The starting design is a nanobody against subunit O of the F(420)H(2) dehydrogenase from Methanosarcina mazei, and it sits on the target mainly through CDR2 and CDR3.

Target: MTDCDLCGKGIPTVIPVRTYPPLLRFAYPEGVWKGLCETCLDSAQKTYLEVNRNHTSCRRGKCSLCGSKTGVFSVELQIPDFSKGIVRKDVDVCYRCLKLVDEAYIRYKREQIEQDHEQGRIHGHEHVHPH

Starting design: EVQLVESGGGVVQPGGSLRLSCAASGFTVSTSNMYWYRQAAGIERELIASIIAEDFILYVKSVKGRFTISRDNSENTMYLQMNSLRAEDTGLYYCAKAKRNLSFVMDSPGSLKLYWGQGTLVTVSS

Co-folded model of the target and the binder:
Amino acid sequence: MTDCDLCGKGIPTVIPVRTYPPLLRFAYPEGVWKGLCETCLDSAQKTYLEVNRNHTSCRRGKCSLCGSKTGVFSVELQIPDFSKGIVRKDVDVCYRCLKLVDEAYIRYKREQIEQDHEQGRIHGHEHVHPH
Amino acid sequence: EVQLVESGGGVVQPGGSLRLSCAASGFTVSTSNMYWYRQAAGIERELIASIIAEDFILYVKSVKGRFTISRDNSENTMYLQMNSLRAEDTGLYYCAKAKRNLSFVMDSPGSLKLYWGQGTLVTVSS
């Protein structure tokens, strides 16, 4: 089990999100991978939609994903805690990283549905694979 | 025909190193989602490392910093370099290939459609 790059908790499903840290652009021109849990992916994607819908103003800060010192938005994380149930924590994420999260979210949700169909977990049918 | 053959297992002292190989045929390693799993006695197989398309590499916490996954396109082989081995690393090590290249990683072997190798035994004992 690895840790989520937003909430720090160990996670059973890791969704990669490519980021573009400005200080690493020459060393990693293809970007740098971050791994998010499903819950943090959902929270950041929800924030992306709310920012677009409400035209939310950013504030100057440091992005928790790419490290850019730029305009950021507050993402409220819902972190499971054994003793407290849910702990809420805000992290700052820039618009570019929110957009990259949204792209990963859409890809993940589509692929998750396709994976479940192949295993017969959706619609109640067992899927028999040919040779 | 998809085939996976692990090799490189053996007996090693704590703190030692081993390099496992997963020789593949019937598909191209460098473009496939591939995984290393291990199984200790009485426990289900557990994911320990993965490498998926565009070189997203993931290690579980128990091996991060000690194990290194890599692949060699010219040999069509995936490797697992295991350093600083501990007694709890003892087990049967499997490589696996996803039937479908998904863009995320899951830790449960029953959650993915996988092709499996037959495994190679690693024993860490003094």
């Amino acid at each position: 089990m690895t840790d989520c790059d937003l909430c720090g908790k160990g996670i059973p499903t890791v969704i990669p999100v490519r980021t573009y840290p400005p200080l690493l652009r020459f060393a990693y021109p293809e970007g740098v991978w971050k791994g998010l849990c499903e819950t943090c992916l959902d929270s950041a994607q929800k924030t992306y939609l709310e920012v677009n819908r409400n035209h939310t103003s950013c504030r100057r800060g440091k992005c928790s994903l790419c490290g850019s010192k730029t305009g950021v938005f507050s993402v409220e994380l819902q972190i499971p805690d054994f003793s407290k149930g849910i702990v809420r924590k805000d992290v700052d994420v820039c618009y570019r990283c929110l957009k990259l999260v949204d792209e990963a979210y859409i890809r993940y949700k589509r692929e998750q549905i396709e994976q479940d169909h192949e295993q017969g977990r959706i619609h109640g049918h067992e899927h028999v694979h040919p040779h | 025909e998809v085939q996976l053959v692990e090799s490189g297992g053996g007996v090693v002292q704590p703190g030692g190193s081993l390099r496992l190989s997963c020789a593949a045929s019937g598909f191209t390693v460098s473009t496939s989602n591939m995984y290393w799993y291990r199984q200790a006695a009485g426990i289900e197989r557990e994911l320990i490392a993965s490498i998926i398309a565009e070189d997203f590499i993931l290690y579980v916490k128990s091996v991060k910093g000690r194990f290194t996954i890599s692949r060699d396109n010219s040999e069509n082989t995936m490797y697992l370099q295991m350093n600083s081995l501990r007694a709890e690393d003892t087990g049967l090590y499997y490589c696996a290939k996803a039937k479908r290249n998904l863009s995320f990683v899951m830790d449960s072997p029953g959650s993915l459609k996988l092709y499996w190798g037959q495994g190679t035994l690693v024993t860490v004992s003094s």

Numbering runs sequentially along each chain, without an antibody scheme. All structures and binding outcomes here are computed predictions, not measurements.

The binder's CDR2 lies against target strand residues V14, P16, R18 and W33, while framework residues V60 and K61 meet the target's N-terminus. In CDR3, V105 and D107 form backbone hydrogen bonds with target V14 and P12, and F104 rests on target I15 and Y108. Binder R100 and S103 face a helix bearing target E111, E114 and E118.

Trial 1 makes L58V and D107Y in the binder. L58 lies against target T2 and V14, and D107 against target P12. Computed binding goes up, and this becomes the running best. V58 keeps the same partners, while Y107 retains the backbone bond, spreads over target M1, T2 and I11, and hydrogen-bonds to the T2 backbone. That wider coverage may help, though neither mutation is isolated.

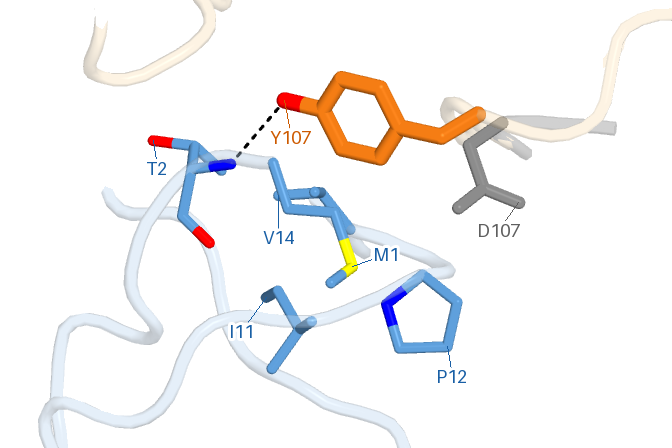
D107Y near target M1, T2, I11, P12 and V14, with the old side chain gray, the new one orange and target residues blue. The close-ups each come from a single predicted structure, whose polar contacts are dashed; some don't hold up in repeat predictions, and the text doesn't count them.

Trial 2 tries S103P, where serine touches target R107 and hydrogen-bonds to target E111 through both backbone and side chain. The variant underperforms in silico. Proline touches both residues but cannot donate hydrogen bonds, a plausible cost in this design.

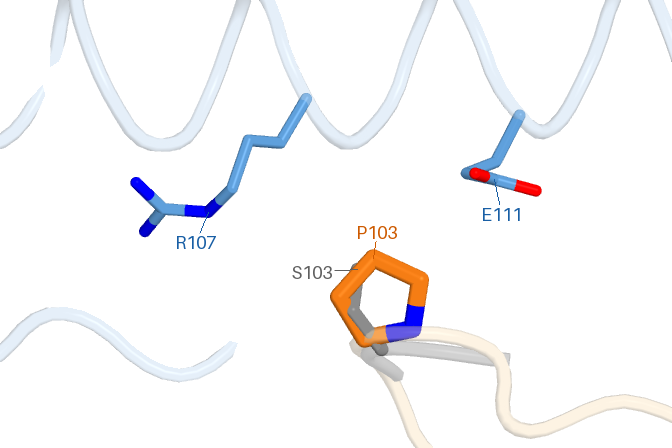
S103P beside target R107 and E111.

Trial 3 pairs F56M with Y107F. F56 covers target V14, P16, W33 and G35, and Y107 bonds to target T2 and P12. The result is a predicted loss. M56 keeps only P16 and W33, F107 lacks the T2 bond, and binder D55 replaces E54 at target R18 and W33. Either mutation could be responsible.

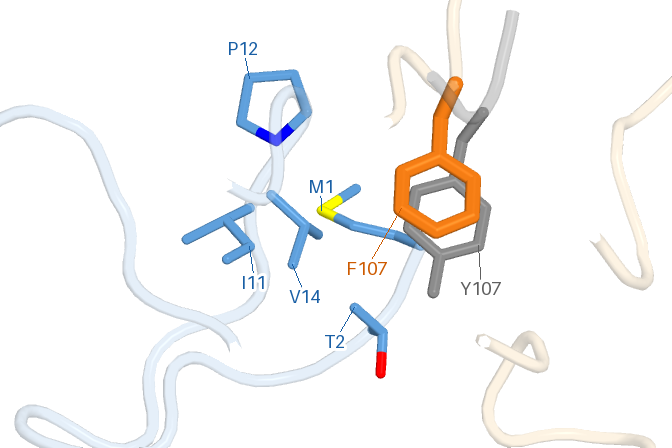
Y107F among target M1, T2, I11, P12 and V14.

Trial 4 introduces E54Y and D55F. E54 forms a salt bridge with target R18 and a backbone hydrogen bond to target W33, which D55 only grazes. Computed binding falls sharply. No reliable pose emerges, so the idea that R18 needs an acid nearby remains conjecture.

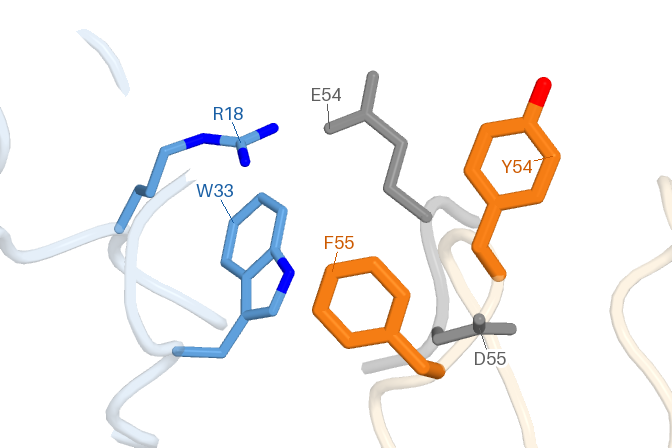
E54Y and D55F with target R18 and W33.

Trial 5 makes Y107I, replacing the ring that covers target M1, T2, I11 and P12. Predicted binding is about level, and tyrosine stays. Isoleucine keeps the P12 backbone bond and leans on target V14, which may offset the lost N-terminal contacts.

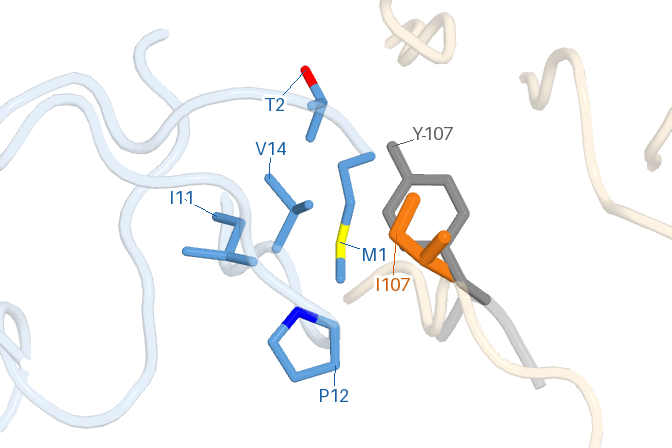
Y107I near target M1, T2, I11, P12 and V14.

Trial 6 combines V58S and Y107L. V58 rests on target T2 and V14, next to the N-terminal patch under Y107. The pair is predicted to weaken binding. S58 hardly reaches T2, and L107 holds target M1 and P12 but gives up T2 and I11. Thinner packing from either change is a likely cause.

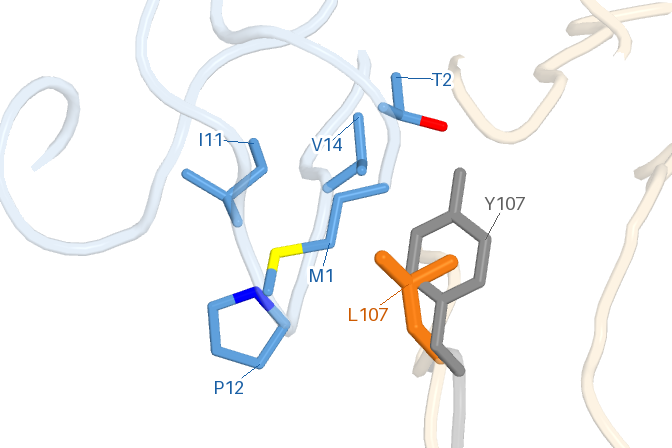
Y107L with target M1, T2, I11, P12 and V14.

Trial 7 makes L102Y and F104Y. L102 skims target E111 and Q115, while F104 sits on target T13, I15 and Y108. Computed binding barely moves, and neither is kept. Y102 hydrogen-bonds to target Q115 and E118, and Y104 to Q115, but binder R100 loses its E118 salt bridge. These changes may cancel.

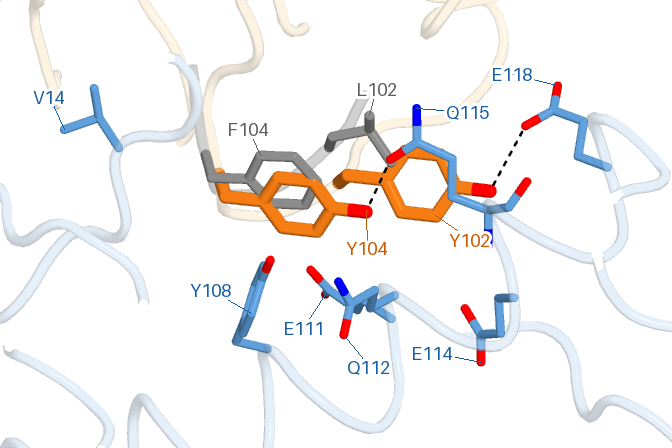
L102Y and F104Y facing target Y108, E111, E114, Q115 and E118.

Trial 8 tests Y59S, at a residue whose backbone hydrogen-bonds to target T2. It ties in silico and is not retained. Serine only brushes target M1 and T2, but binder K64 picks up a bond to T2, perhaps compensating.

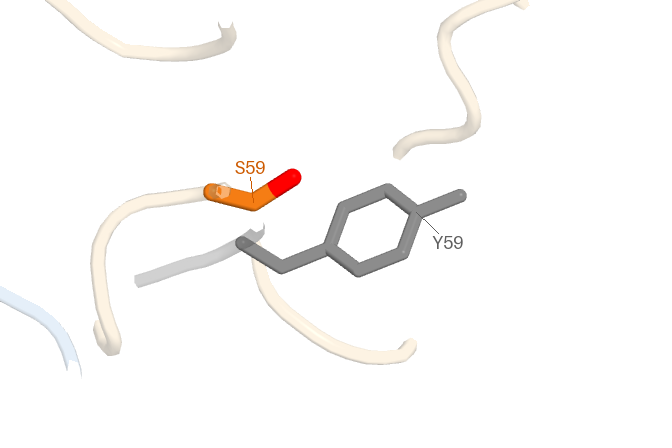
Y59S, with no target residue near enough to draw.

Trial 9 makes E54M, changing the partner of target R18 and W33. Computed binding goes down. Methionine finds no lasting contact, and binder D55 takes over both partners, apparently an imperfect substitute.

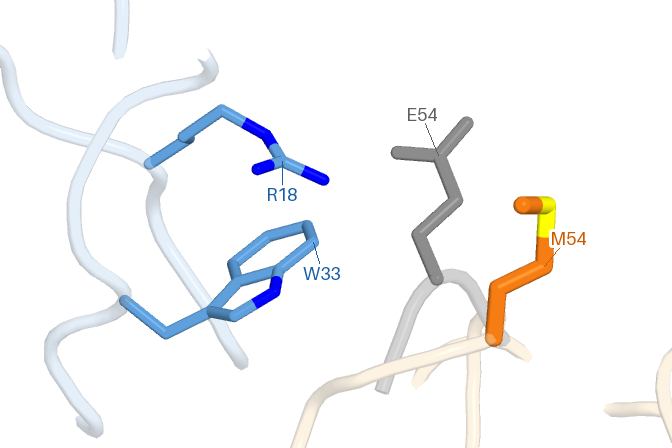
E54M beside target R18 and W33.

Trial 10 joins R100T with L102A. R100 forms salt bridges with target E114 and E118, while L102 lightly touches the same helix. A large predicted loss follows. T100 manages a hydrogen bond to E118, and A102 scarcely meets target E111. Lost charge pairing is a likely reason, though the mutations are not separated.

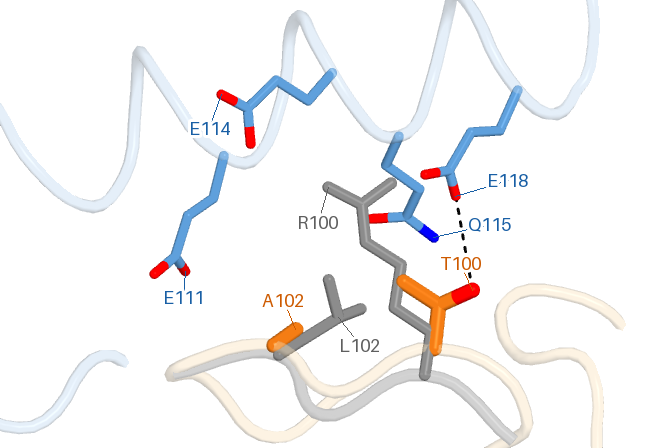
R100T and L102A opposite target E111, E114, Q115 and E118.

Trial 11 tries A53K, where alanine grazes target W33. Predicted binding is essentially unchanged, so alanine stays. Lysine forms a salt bridge with target E111, possibly offset by binder K61 losing its backbone bond to target M1.

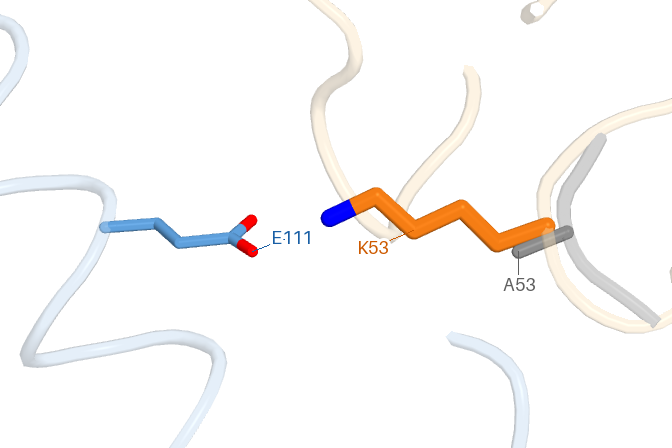
A53K with target E111.

Trial 12 makes M106S, at a residue in faint contact with target P12 and T13. It outperforms the running best in silico and is carried forward. Serine touches those residues just as lightly, so the contacts do not explain the gain.

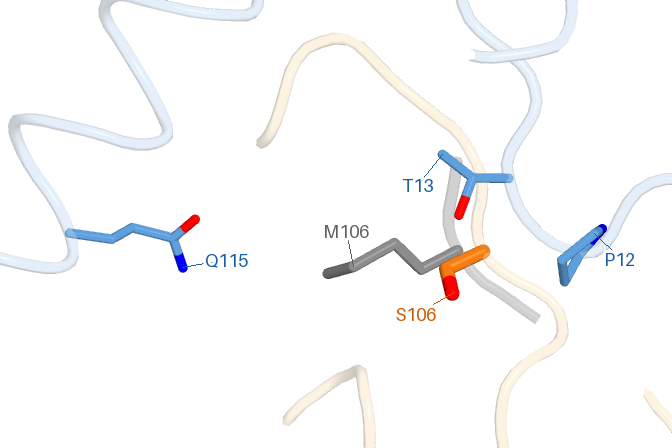
M106S near target P12, T13 and Q115.

Trial 13 tests I52L, where isoleucine just reaches target P16. The mutation is predicted to strengthen binding and joins the running best. Leucine is equally marginal at P16, and binder E54 loses its salt bridge to target R18. The contacts offer no explanation, but suggest that this bridge is dispensable.

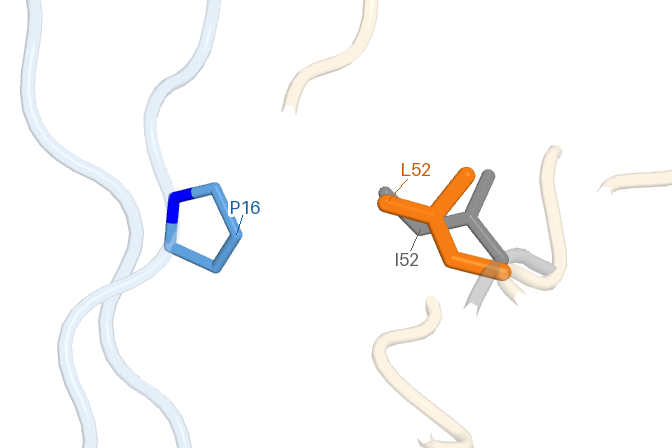
I52L beside target P16.

Trial 14 makes L52F at that same light contact with target P16. Computed binding drops steeply. The ring still hardly meets P16, while binder R100 loses target E114 and binder F104 loses target T13. Its bulk may displace CDR3.

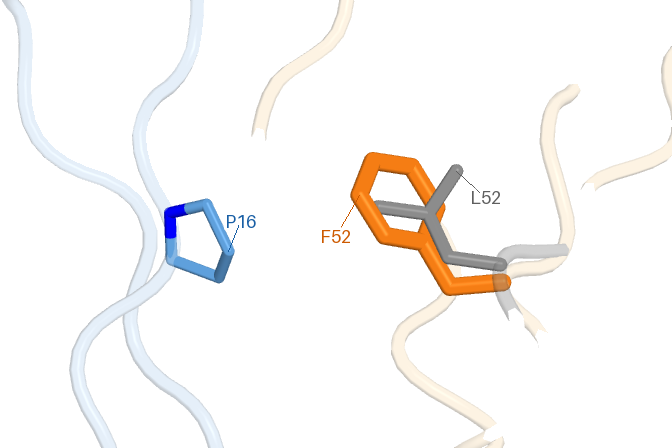
L52F beside target P16.

Trial 15 pairs Y107L with S111R. Y107 now covers target M1, T2 and P12, and binder S111 brushes target Q115. The variant underperforms in silico. R111 hydrogen-bonds to target T13, Y108 and Q115, but L107 gives up T2, framework packing on target M1 and D3 disappears, and binder R100 loses target E114. Those losses may outweigh the new bonds.

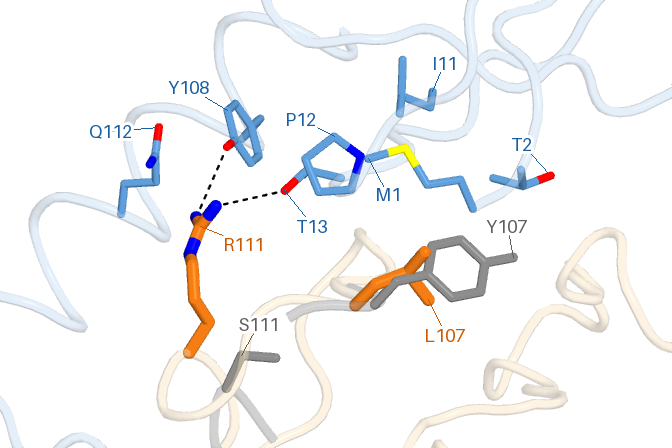
Y107L and S111R with target M1, T2, P12, T13 and Y108.

Trial 16 tries V105L, at the residue paired backbone to backbone with target V14. Computed binding holds steady, and valine stays. Leucine makes the same bond, which probably depends little on the side chain.

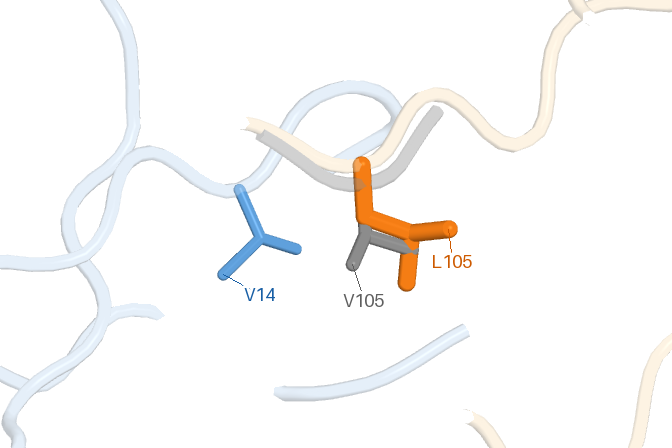
V105L next to target V14.

Trial 17 makes S108D, where binder S108 skims target P12. There is no clear predicted change, and serine remains. Aspartate is just as peripheral, so its charge probably has little to act on.

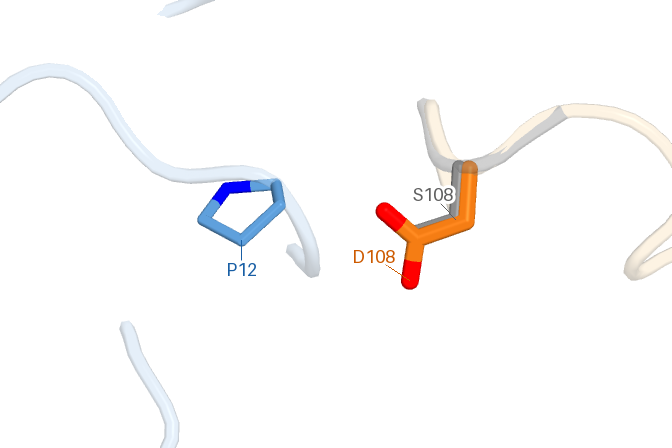
S108D near target P12.

Trial 18 repeats S103P on the current running best, whose serine still touches target R107 and bonds to target E111. This time it is neutral in silico, and it is not kept. Proline again trades hydrogen bonds for packing, while binder R100 shifts from target E114 to E111 and binder K113 pairs with target E118. The cost of proline seems to depend on how the surrounding residues compensate.

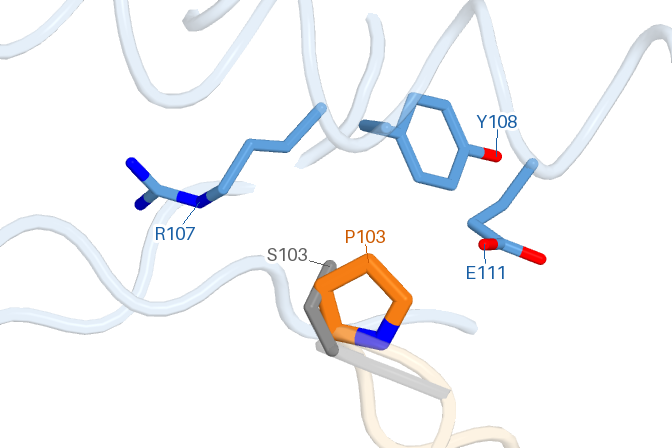
S103P with target R107, Y108 and E111.

Trial 19 combines L52W and S106N. L52 lies at the edge of target P16, and S106 at the edge of target P12 and T13. The predicted loss is large, and no dependable pose is found. Crowding at position 52 would agree with L52F, but S106N may contribute.

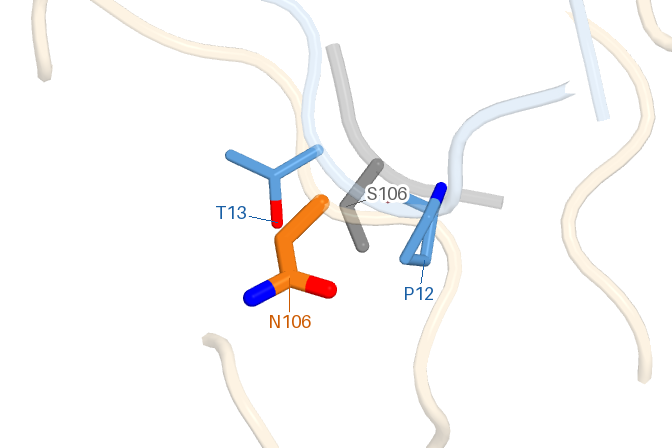
S106N near target P12 and T13.

The best design overall comes from trial 13 and carries I52L, L58V, M106S and D107Y. It far outperforms the start in silico, and its interface is predicted with confidence.

Final design: EVQLVESGGGVVQPGGSLRLSCAASGFTVSTSNMYWYRQAAGIERELIASILAEDFIVYVKSVKGRFTISRDNSENTMYLQMNSLRAEDTGLYYCAKAKRNLSFVSYSPGSLKLYWGQGTLVTVSS

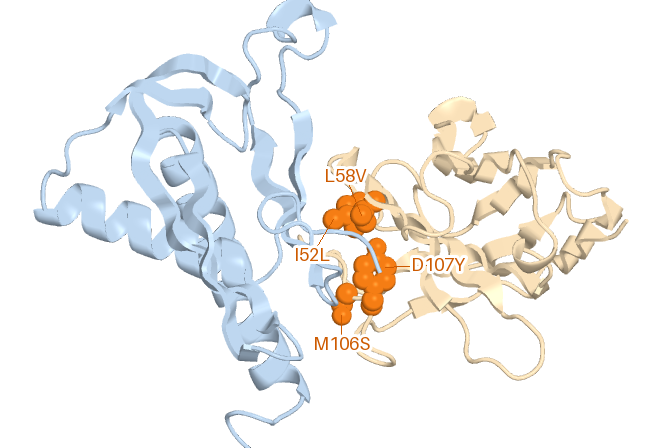
The final complex, with the target pale blue, the binder pale orange and side chains that differ from the start as orange spheres.

The predictions favor a binder that combines nonpolar packing on the target's strands and N-terminus with polar pairing along its acidic helix. Aromatic F56 covers target V14, P16, W33 and G35, and aromatic F104 covers target T13, I15 and Y108. Binder positions 105 and 107 supply backbone bonds to target V14 and P12, with tyrosine or isoleucine suiting 107, while V58, V60 and K61 hold the target's N-terminus. On the helix, the favored arrangement has positively charged R100 against target E114 and E118, and serine at 103 as the safer partner for target E111.

Lightly contacting binder positions also matter to computed binding, which favors leucine at 52 and serine over methionine at 106. The predictions argue against aromatic bulk at 52 and against replacing the glutamate at 54 with a hydrophobic residue. Less certainly, because those mutations came in pairs, they disfavor losing the ring at 56, the nonpolar side chain at 58 or the charge at 100. Extra polar contacts bring no predicted gain in the variants that give up existing ones.